Biochemist: The target is a bacterial DapH/DapD/GlmU-related protein.

Target sequence: LQASPVIIEDGCFRGSRSIVVEGVIVEKEAVLGANVVLTQSTKIIDVSGDTPVEMKGRVPARSVVIPGSYTKKFNAGEYQVSCALII

Starting minibinder sequence: MDRSEMKKLIKQFSSNFSDNEIDALLEIADIMKNNPDKSLEDVQEEMAEVVEQPLKKTKLGPELREFFAEFLAKVARKAKKS

Predicted complex (target, then binder):
């Protein structure tokens, strides 16, 4: 068996220390900022439009992605959870 | 959408970036949006111009410094191949 192909389409820019795990698709000409970590479970929040749009596992073409976090509230308190942001 | 509102939304999700860093990131995003029929490589010089001022004048965290430096390096590489 051969090694699996890379699931990063043509023309993408990958910043330093960015990580893309197998199963994640980074579409054509996307820009990944430094320290962006994308797994199949990483929440990707598109904040470029009028309202946030959440997705996982795929970075749409020509998206500019930076590392982010969001506050998740529990009865015991608030915690920061890592995500990726499309701007 | 108002640009000021977008910037505030980004700051909600990205507490590690300063106001000036977010401005620079939005300039890059605008270049992509304003040139939908051009590749990233085709707009590299415009992007280099946008990031050069923040890289010189703004104290950037290491993540954005590396990110912007990589754009400048791509412009230098393209010029060398000419």
């Amino acid at each position: 068996l051969q090694a699996s192909p890379v699931i990063i389409e043509d023309g993408c820019f990958r910043g330093s220390r960015s990580i893309v795990v197998e199963g994640v698709i980074v579409e054509k000409e996307a820009v990944l900022g430094a320290n962006v970590v994308l797994t199949q479970s990483t929440k990707i929040i598109d904040v470029s439009g009028d309202t946030p749009v959440e997705m996982k596992g795929r970075v749409p073409a020509r998206s500019v992605v930076i590392p982010g976090s969001y506050t998740k509230k529990f009865n015991a308190g608030e915690y920061q959870v890592s995500c990726a942001l499309i701007i | 959408m108002d640009r000021s509102e977008m910037k505030k939304l980004i700051k909600q999700f990205s507490s590690n970036f300063s106001d000036n860093e977010i401005d620079a990131l939005l300039e890059i995003a605008d270049i992509m949006k304003n040139n939908p029929d051009k590749s990233l490589e085709d707009v590299q010089e415009e992007m280099a111009e946008v990031v050069e001022q923040p890289l010189k004048k703004t104290k950037l965290g290491p993540e954005l410094r590396e990110f912007f430096a990589e754009f400048l390096a791509k412009v230098a590489r393209k010029a060398k191949k000419s």

Structural biologist: All structures and outcomes here are computed rather than measured, so real binding may differ.

Biochemist: With I10→V in the binder, is predicted binding stronger or weaker?

Structural biologist: Neither; predicted binding is comparable. In helix 1, isoleucine rests against target I87, while the shorter valine only grazes it. That contact seems to tolerate loosening. The starting design remains the baseline.

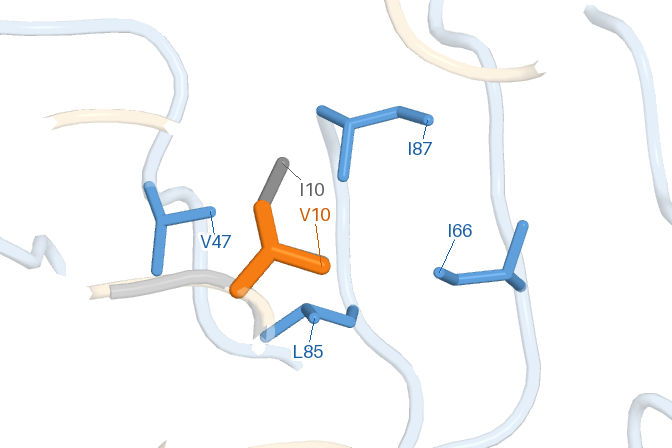
I10→V near target V47, I66, L85 and I87, with the old side chain gray, the new orange and the target blue. These views use one predicted model apiece and draw its polar contacts as dashes; the text counts only contacts that most of the models share.

Biochemist: Would you expect K74→H to bind less well than the baseline?

Structural biologist: No, better binding is predicted, and this becomes the baseline. Both residues lie against target F13 from helix 4, but a ring may suit that aromatic surface better than a flexible, charged lysine. Binder F71 also gains contact with target V31, which binder L40 loses.

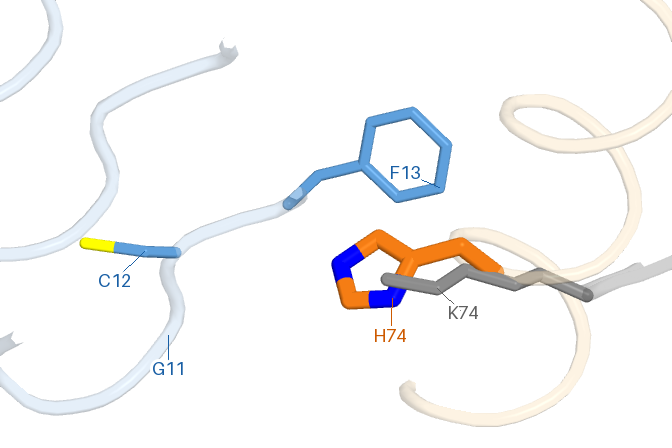
K74→H beside target G11, C12 and F13.

Biochemist: Does L25→F/P36→A/E63→K compromise binding?

Structural biologist: Yes, predicted binding suffers. In helix 2, F25 keeps leucine's contact with target I66 and adds I87, while loop position 36 still only brushes target R62. In helix 4, K63 loses glutamate's hydrogen bond to target N35 and brings positive charge near target R17, a plausible but unisolated cause.

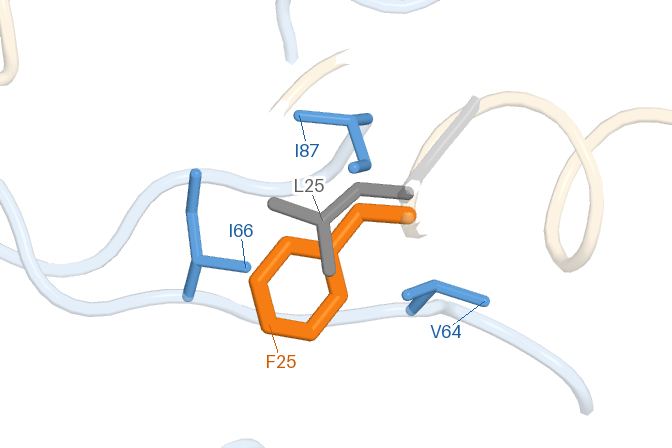
L25→F with target V64, I66 and I87.

Biochemist: Does binding rise after M1→L/K38→D/L40→W/F71→N?

Structural biologist: No, it is predicted to fall sharply, and no reliable bound arrangement emerges. Previously, M1 touched target D50, K38 made a backbone hydrogen bond with target R62, L40 skimmed the surface, and F71 covered target F13 and V31. Putting polar asparagine on that hydrophobic patch may be costly, though any of the replacements could contribute.

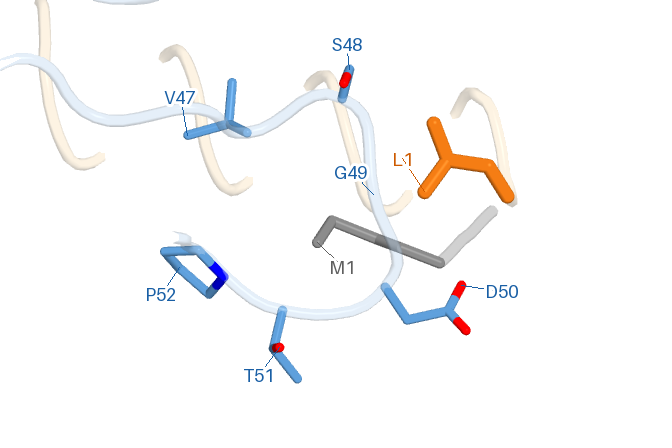
M1→L near target V47, S48, G49, D50 and P52.

Biochemist: Compared with the baseline, does F13→Y/L25→G/K38→R improve binding?

Structural biologist: No, predicted binding declines steeply. Binder Y13, in helix 1, keeps phenylalanine's contacts and adds target V47, and R38 retains the backbone bond with target R62. G25, however, gives up the packing against target I66. Glycine also tends to destabilize helices, making it my main suspect.

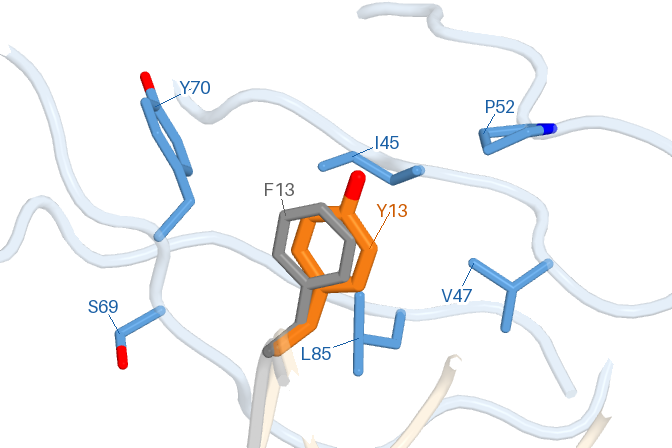
F13→Y among target I45, V47, P52, S69, Y70 and L85.

Biochemist: Would F13→Y/S14→T/E70→D/S82→N strengthen the grip?

Structural biologist: No, the modelled grip stays roughly where it was. Binder Y13 additionally reaches target V47 and P52. Loop residue T14 trades serine's hydrogen bond to the target P67 backbone for packing against L85. D70 still bonds to target S16 but leaves target F13, and position 82 makes no lasting contact. Gains and losses may cancel.

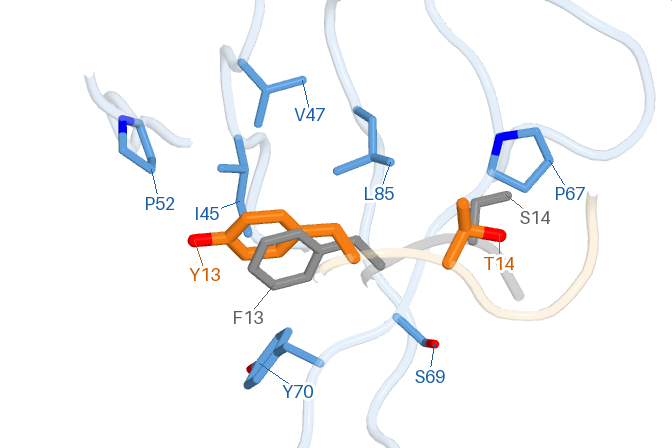
F13→Y and S14→T with target V47, P52, P67, Y70 and L85.

Biochemist: Would you expect M6→Q/F13→Y/F17→Y to be a stronger or weaker binder?

Structural biologist: Stronger, by prediction, and it becomes the baseline. Q6 loosens methionine's contact with target S48, while loop residue Y17 stays against target I66. Binder Y13 again extends to target V47 and P52. That wider coverage may help, but the same tyrosine appeared in variants that did not improve, so credit belongs to the combination.

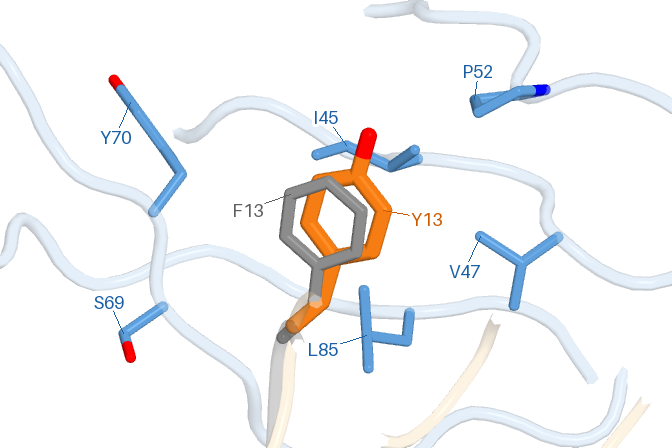
F13→Y against target I45, V47, P52, Y70 and L85.

Biochemist: Is K38→H/E66→K/F67→Y/E70→L expected to bind less well?

Structural biologist: Yes, much weaker binding is predicted. H38 preserves the backbone bond with target R62, but helix 4 changes extensively. K66 loses the salt bridge to target R17, and both K66 and L70 lose hydrogen bonds to target S16. Y67 bonds to the target L32 backbone but leaves V31. The lost polar contacts and altered ring packing could both matter.

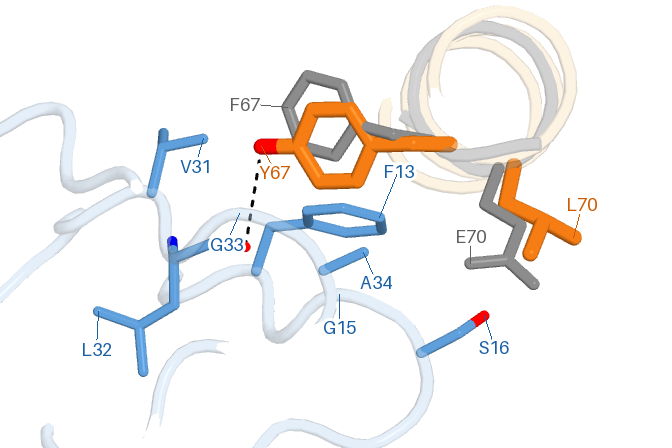
F67→Y and E70→L near target F13, G15, S16, V31 and L32.

Biochemist: Is binding compromised by L25→F/M32→W/E63→R?

Structural biologist: Yes, it is predicted to weaken. F25 touches more of the target, including V64 and I87. In helix 2, W32 exchanges methionine's backbone bond with target R62 for a bond to the target E29 backbone. R63 loses the bond to target N35 and sits near positively charged target R17. Both variants pairing F25 with a positive residue 63 fare worse, so crowding and repulsion cannot be separated.

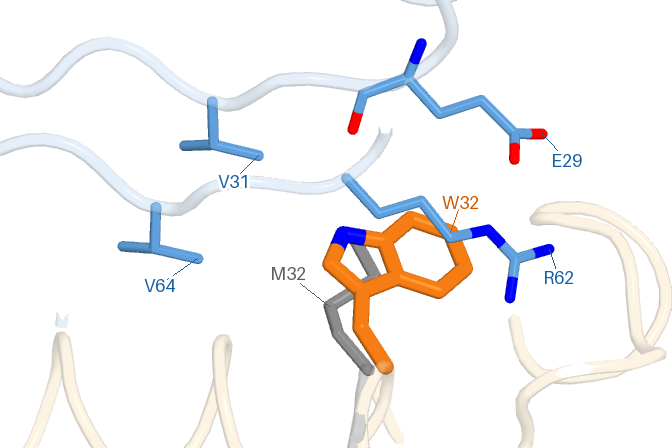
M32→W beside target E29, V31, R62 and V64.

Biochemist: Does K33→R raise binding?

Structural biologist: No, predicted binding stays flat. This helix 2 position only skims target S48 and I87 with either residue, and the charge is unchanged.

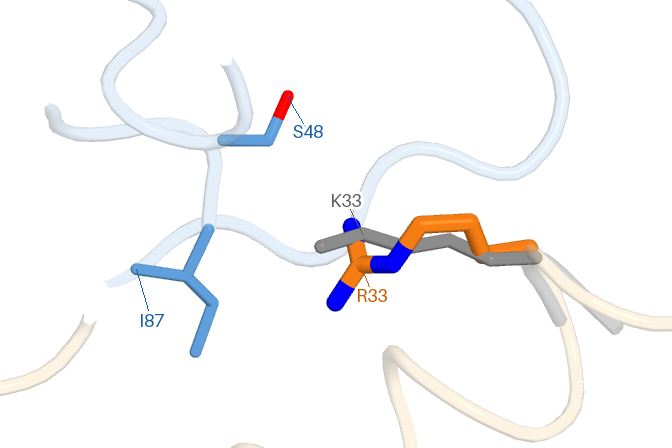
K33→R near target S48 and I87.

Biochemist: Does E70→D alone improve on the baseline?

Structural biologist: No, computed binding is on a par. Aspartate keeps the contact with target F13 and the hydrogen bond to target S16, so the shorter acid apparently suffices.

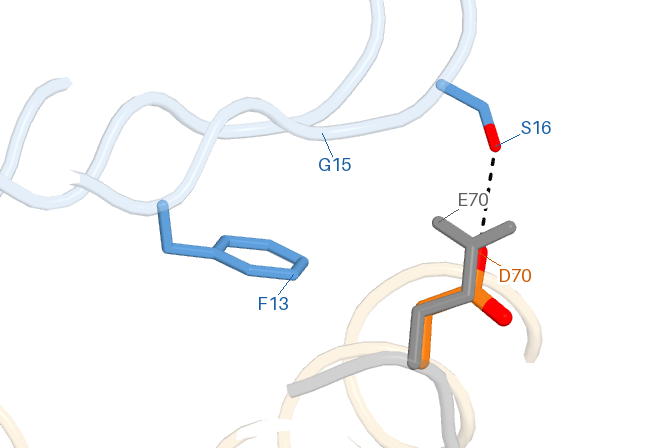
E70→D with target F13, G15 and S16.

Biochemist: Would D37→G tighten the hold on the target?

Structural biologist: No, the expected hold is about the same. Neither residue makes steady target contact, and this loop seems to accommodate glycine.

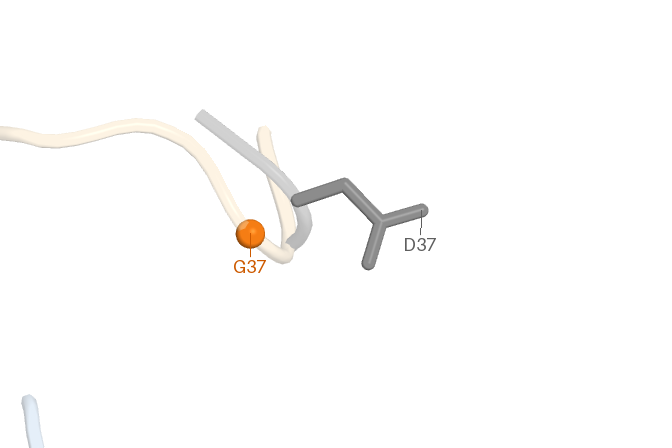
D37→G, with no target residue close enough to draw.

Biochemist: Is S14→T/I22→L/E45→P/K57→E stronger or weaker?

Structural biologist: Stronger in the prediction, and it becomes the baseline. Serine only grazed target P67 and L85, whereas threonine, with its extra methyl group, settles against L85. Position 22 in helix 2 and positions 45 and 57 in helix 3 stay off the target. T14 also appeared in an unimproved variant, so the contacts do not fully explain this gain.

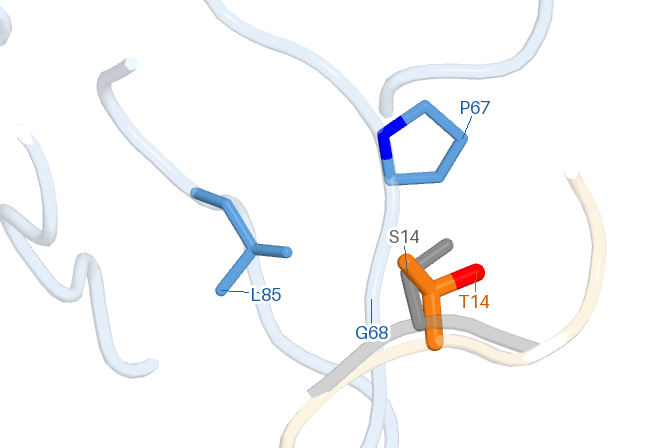
S14→T near target P67, G68 and L85.

Biochemist: Is L9→V/I31→V/Q44→S/E66→R predicted to bind less well than the baseline?

Structural biologist: No, comparable binding is predicted. In helix 1, V9 keeps target V47 but loses P52; positions 31 and 44 are off the interface. R66 replaces a salt bridge to target R17 with like charges close together, and drops the bond to target S16. Binder E63 now pairs with target R17, which may compensate.

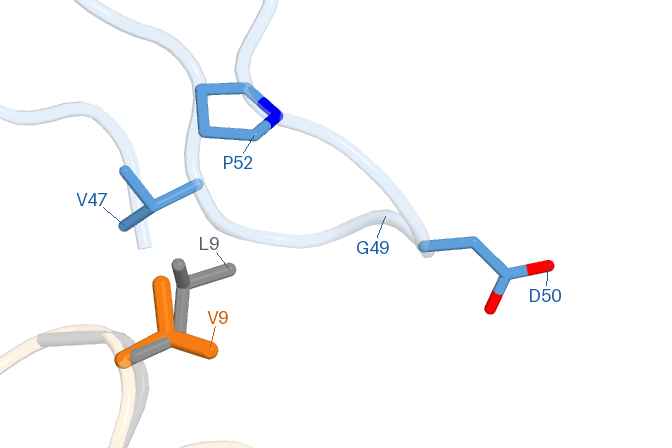
L9→V with target V47, G49, D50 and P52.

Biochemist: Does D2→S/T58→L/E66→R/K81→A compromise binding?

Structural biologist: No, predicted binding is intact. The loop positions 2, 58 and 81 do not engage the target. With R66, binder E63 again takes over the salt bridge to target R17, and binder H74 again bonds to the target G11 backbone. E66 itself appears dispensable.

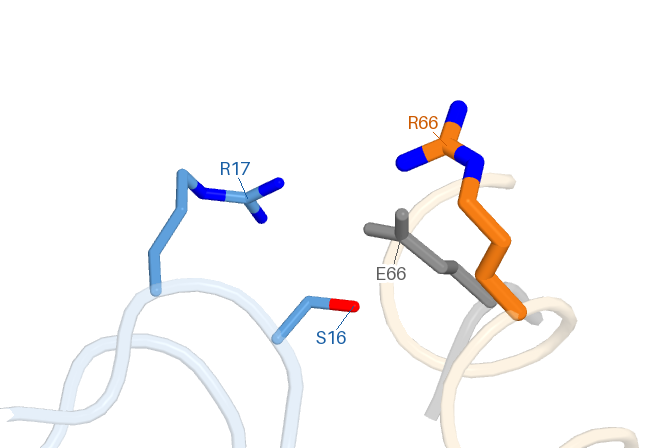
E66→R beside target S16 and R17.

Biochemist: Does binding rise with Y17→F/K33→R/F68→L/E70→D?

Structural biologist: No, it stays level in the model. F17 keeps target I66 and adds P67, suggesting the tyrosine hydroxyl is unnecessary. Position 33 remains peripheral, and 68 stays off the target. D70 still touches target F13 but loses its bonds to S16, perhaps offset by a new salt bridge between binder E63 and target R17.

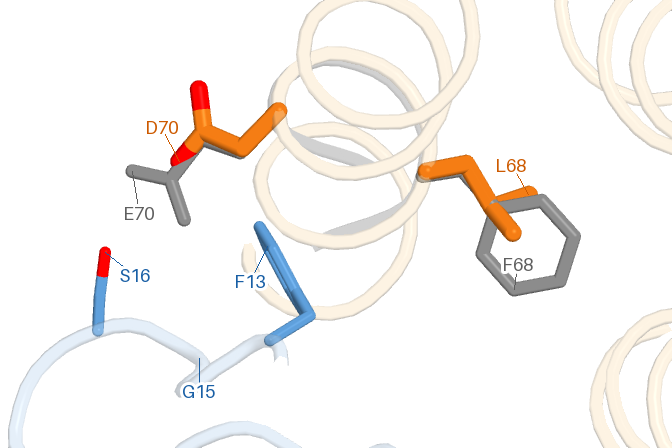
E70→D and F68→L with target F13, G15 and S16.

Biochemist: Does Q6→V/I10→M/E66→D/F71→Q bind better than the baseline?

Structural biologist: No, predicted binding drops greatly. Position 6 remains marginal, M10 keeps target I87, and D66 keeps the salt bridge to target R17 while losing the bond to S16. Q71 still touches target F13 but abandons V31. Both variants with a polar residue 71 fare far worse, which suggests the phenylalanine matters, although neither isolates it.

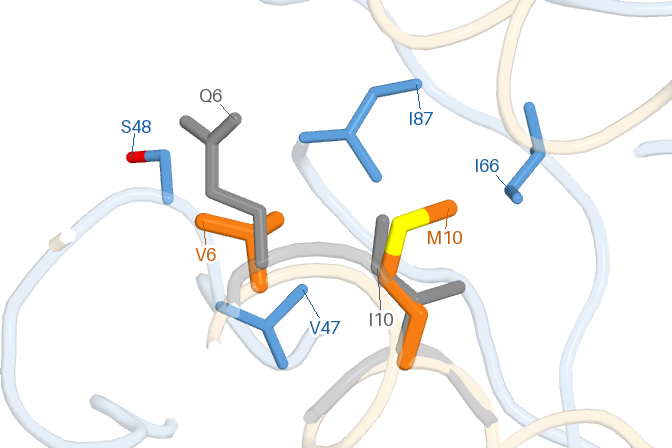
I10→M and Q6→V near target V47, S48, I66 and I87.

Biochemist: Would D42→E/Q44→S/K80→A strengthen the grip?

Structural biologist: No, the predicted grip is about the same. These helix 3 and tail positions make no steady target contact before or after, so the baseline stands.

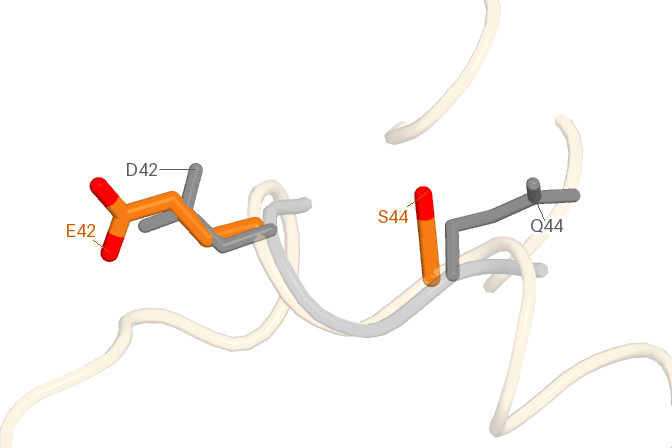
D42→E and Q44→S, with no target residue near enough to show.

Biochemist: Which design is best overall?

Structural biologist: The one carrying M6→Q/F13→Y/S14→T/F17→Y/I22→L/E45→P/K57→E/K74→H. It is predicted to bind far better than the start, with a confidently modelled interface.

Its sequence is: MDRSEQKKLIKQYTSNYSDNELDALLEIADIMKNNPDKSLEDVQPEMAEVVEQPLKETKLGPELREFFAEFLAHVARKAKKS

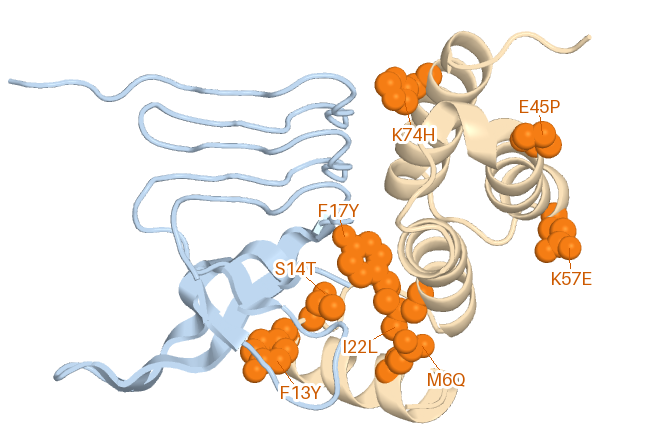
The final complex, with the target pale blue, the binder pale orange and side chains that differ from the start as orange spheres.

Biochemist: What does this target want from a binder?

Structural biologist: The predictions favor covering two largely hydrophobic patches. On one, an aromatic residue at binder position 13 lies across target I45, V47, Y70 and L85, with a backbone hydrogen bond to S69. Around it, aliphatic residues at binder positions 9, 10, 25, 26 and 29, threonine at 14 and either aromatic tested at 17 meet target V47, V64, I66, L85 and I87.

On the other, binder F67 and F71 cover target F13 and V31, with H74 also against that ring. Histidine there is the only replacement predicted to help on its own.

At the polar edges, the predictions favor glutamate at binder position 63, near target N35 and R17, and either acid at 70, near target S16. Position 66 tolerates arginine with E63 present. Binder M32, N35 and K38 make backbone hydrogen bonds with target R62.

The replacements to avoid are polar residues at 71, glycine at 25, phenylalanine at 25 paired with a positive residue at 63, and removing the acids at 66 and 70 together. Every variant replacing K38 also fares far worse, though its contacts do not explain why. All these warnings come from combined replacements, so individual blame remains an inference.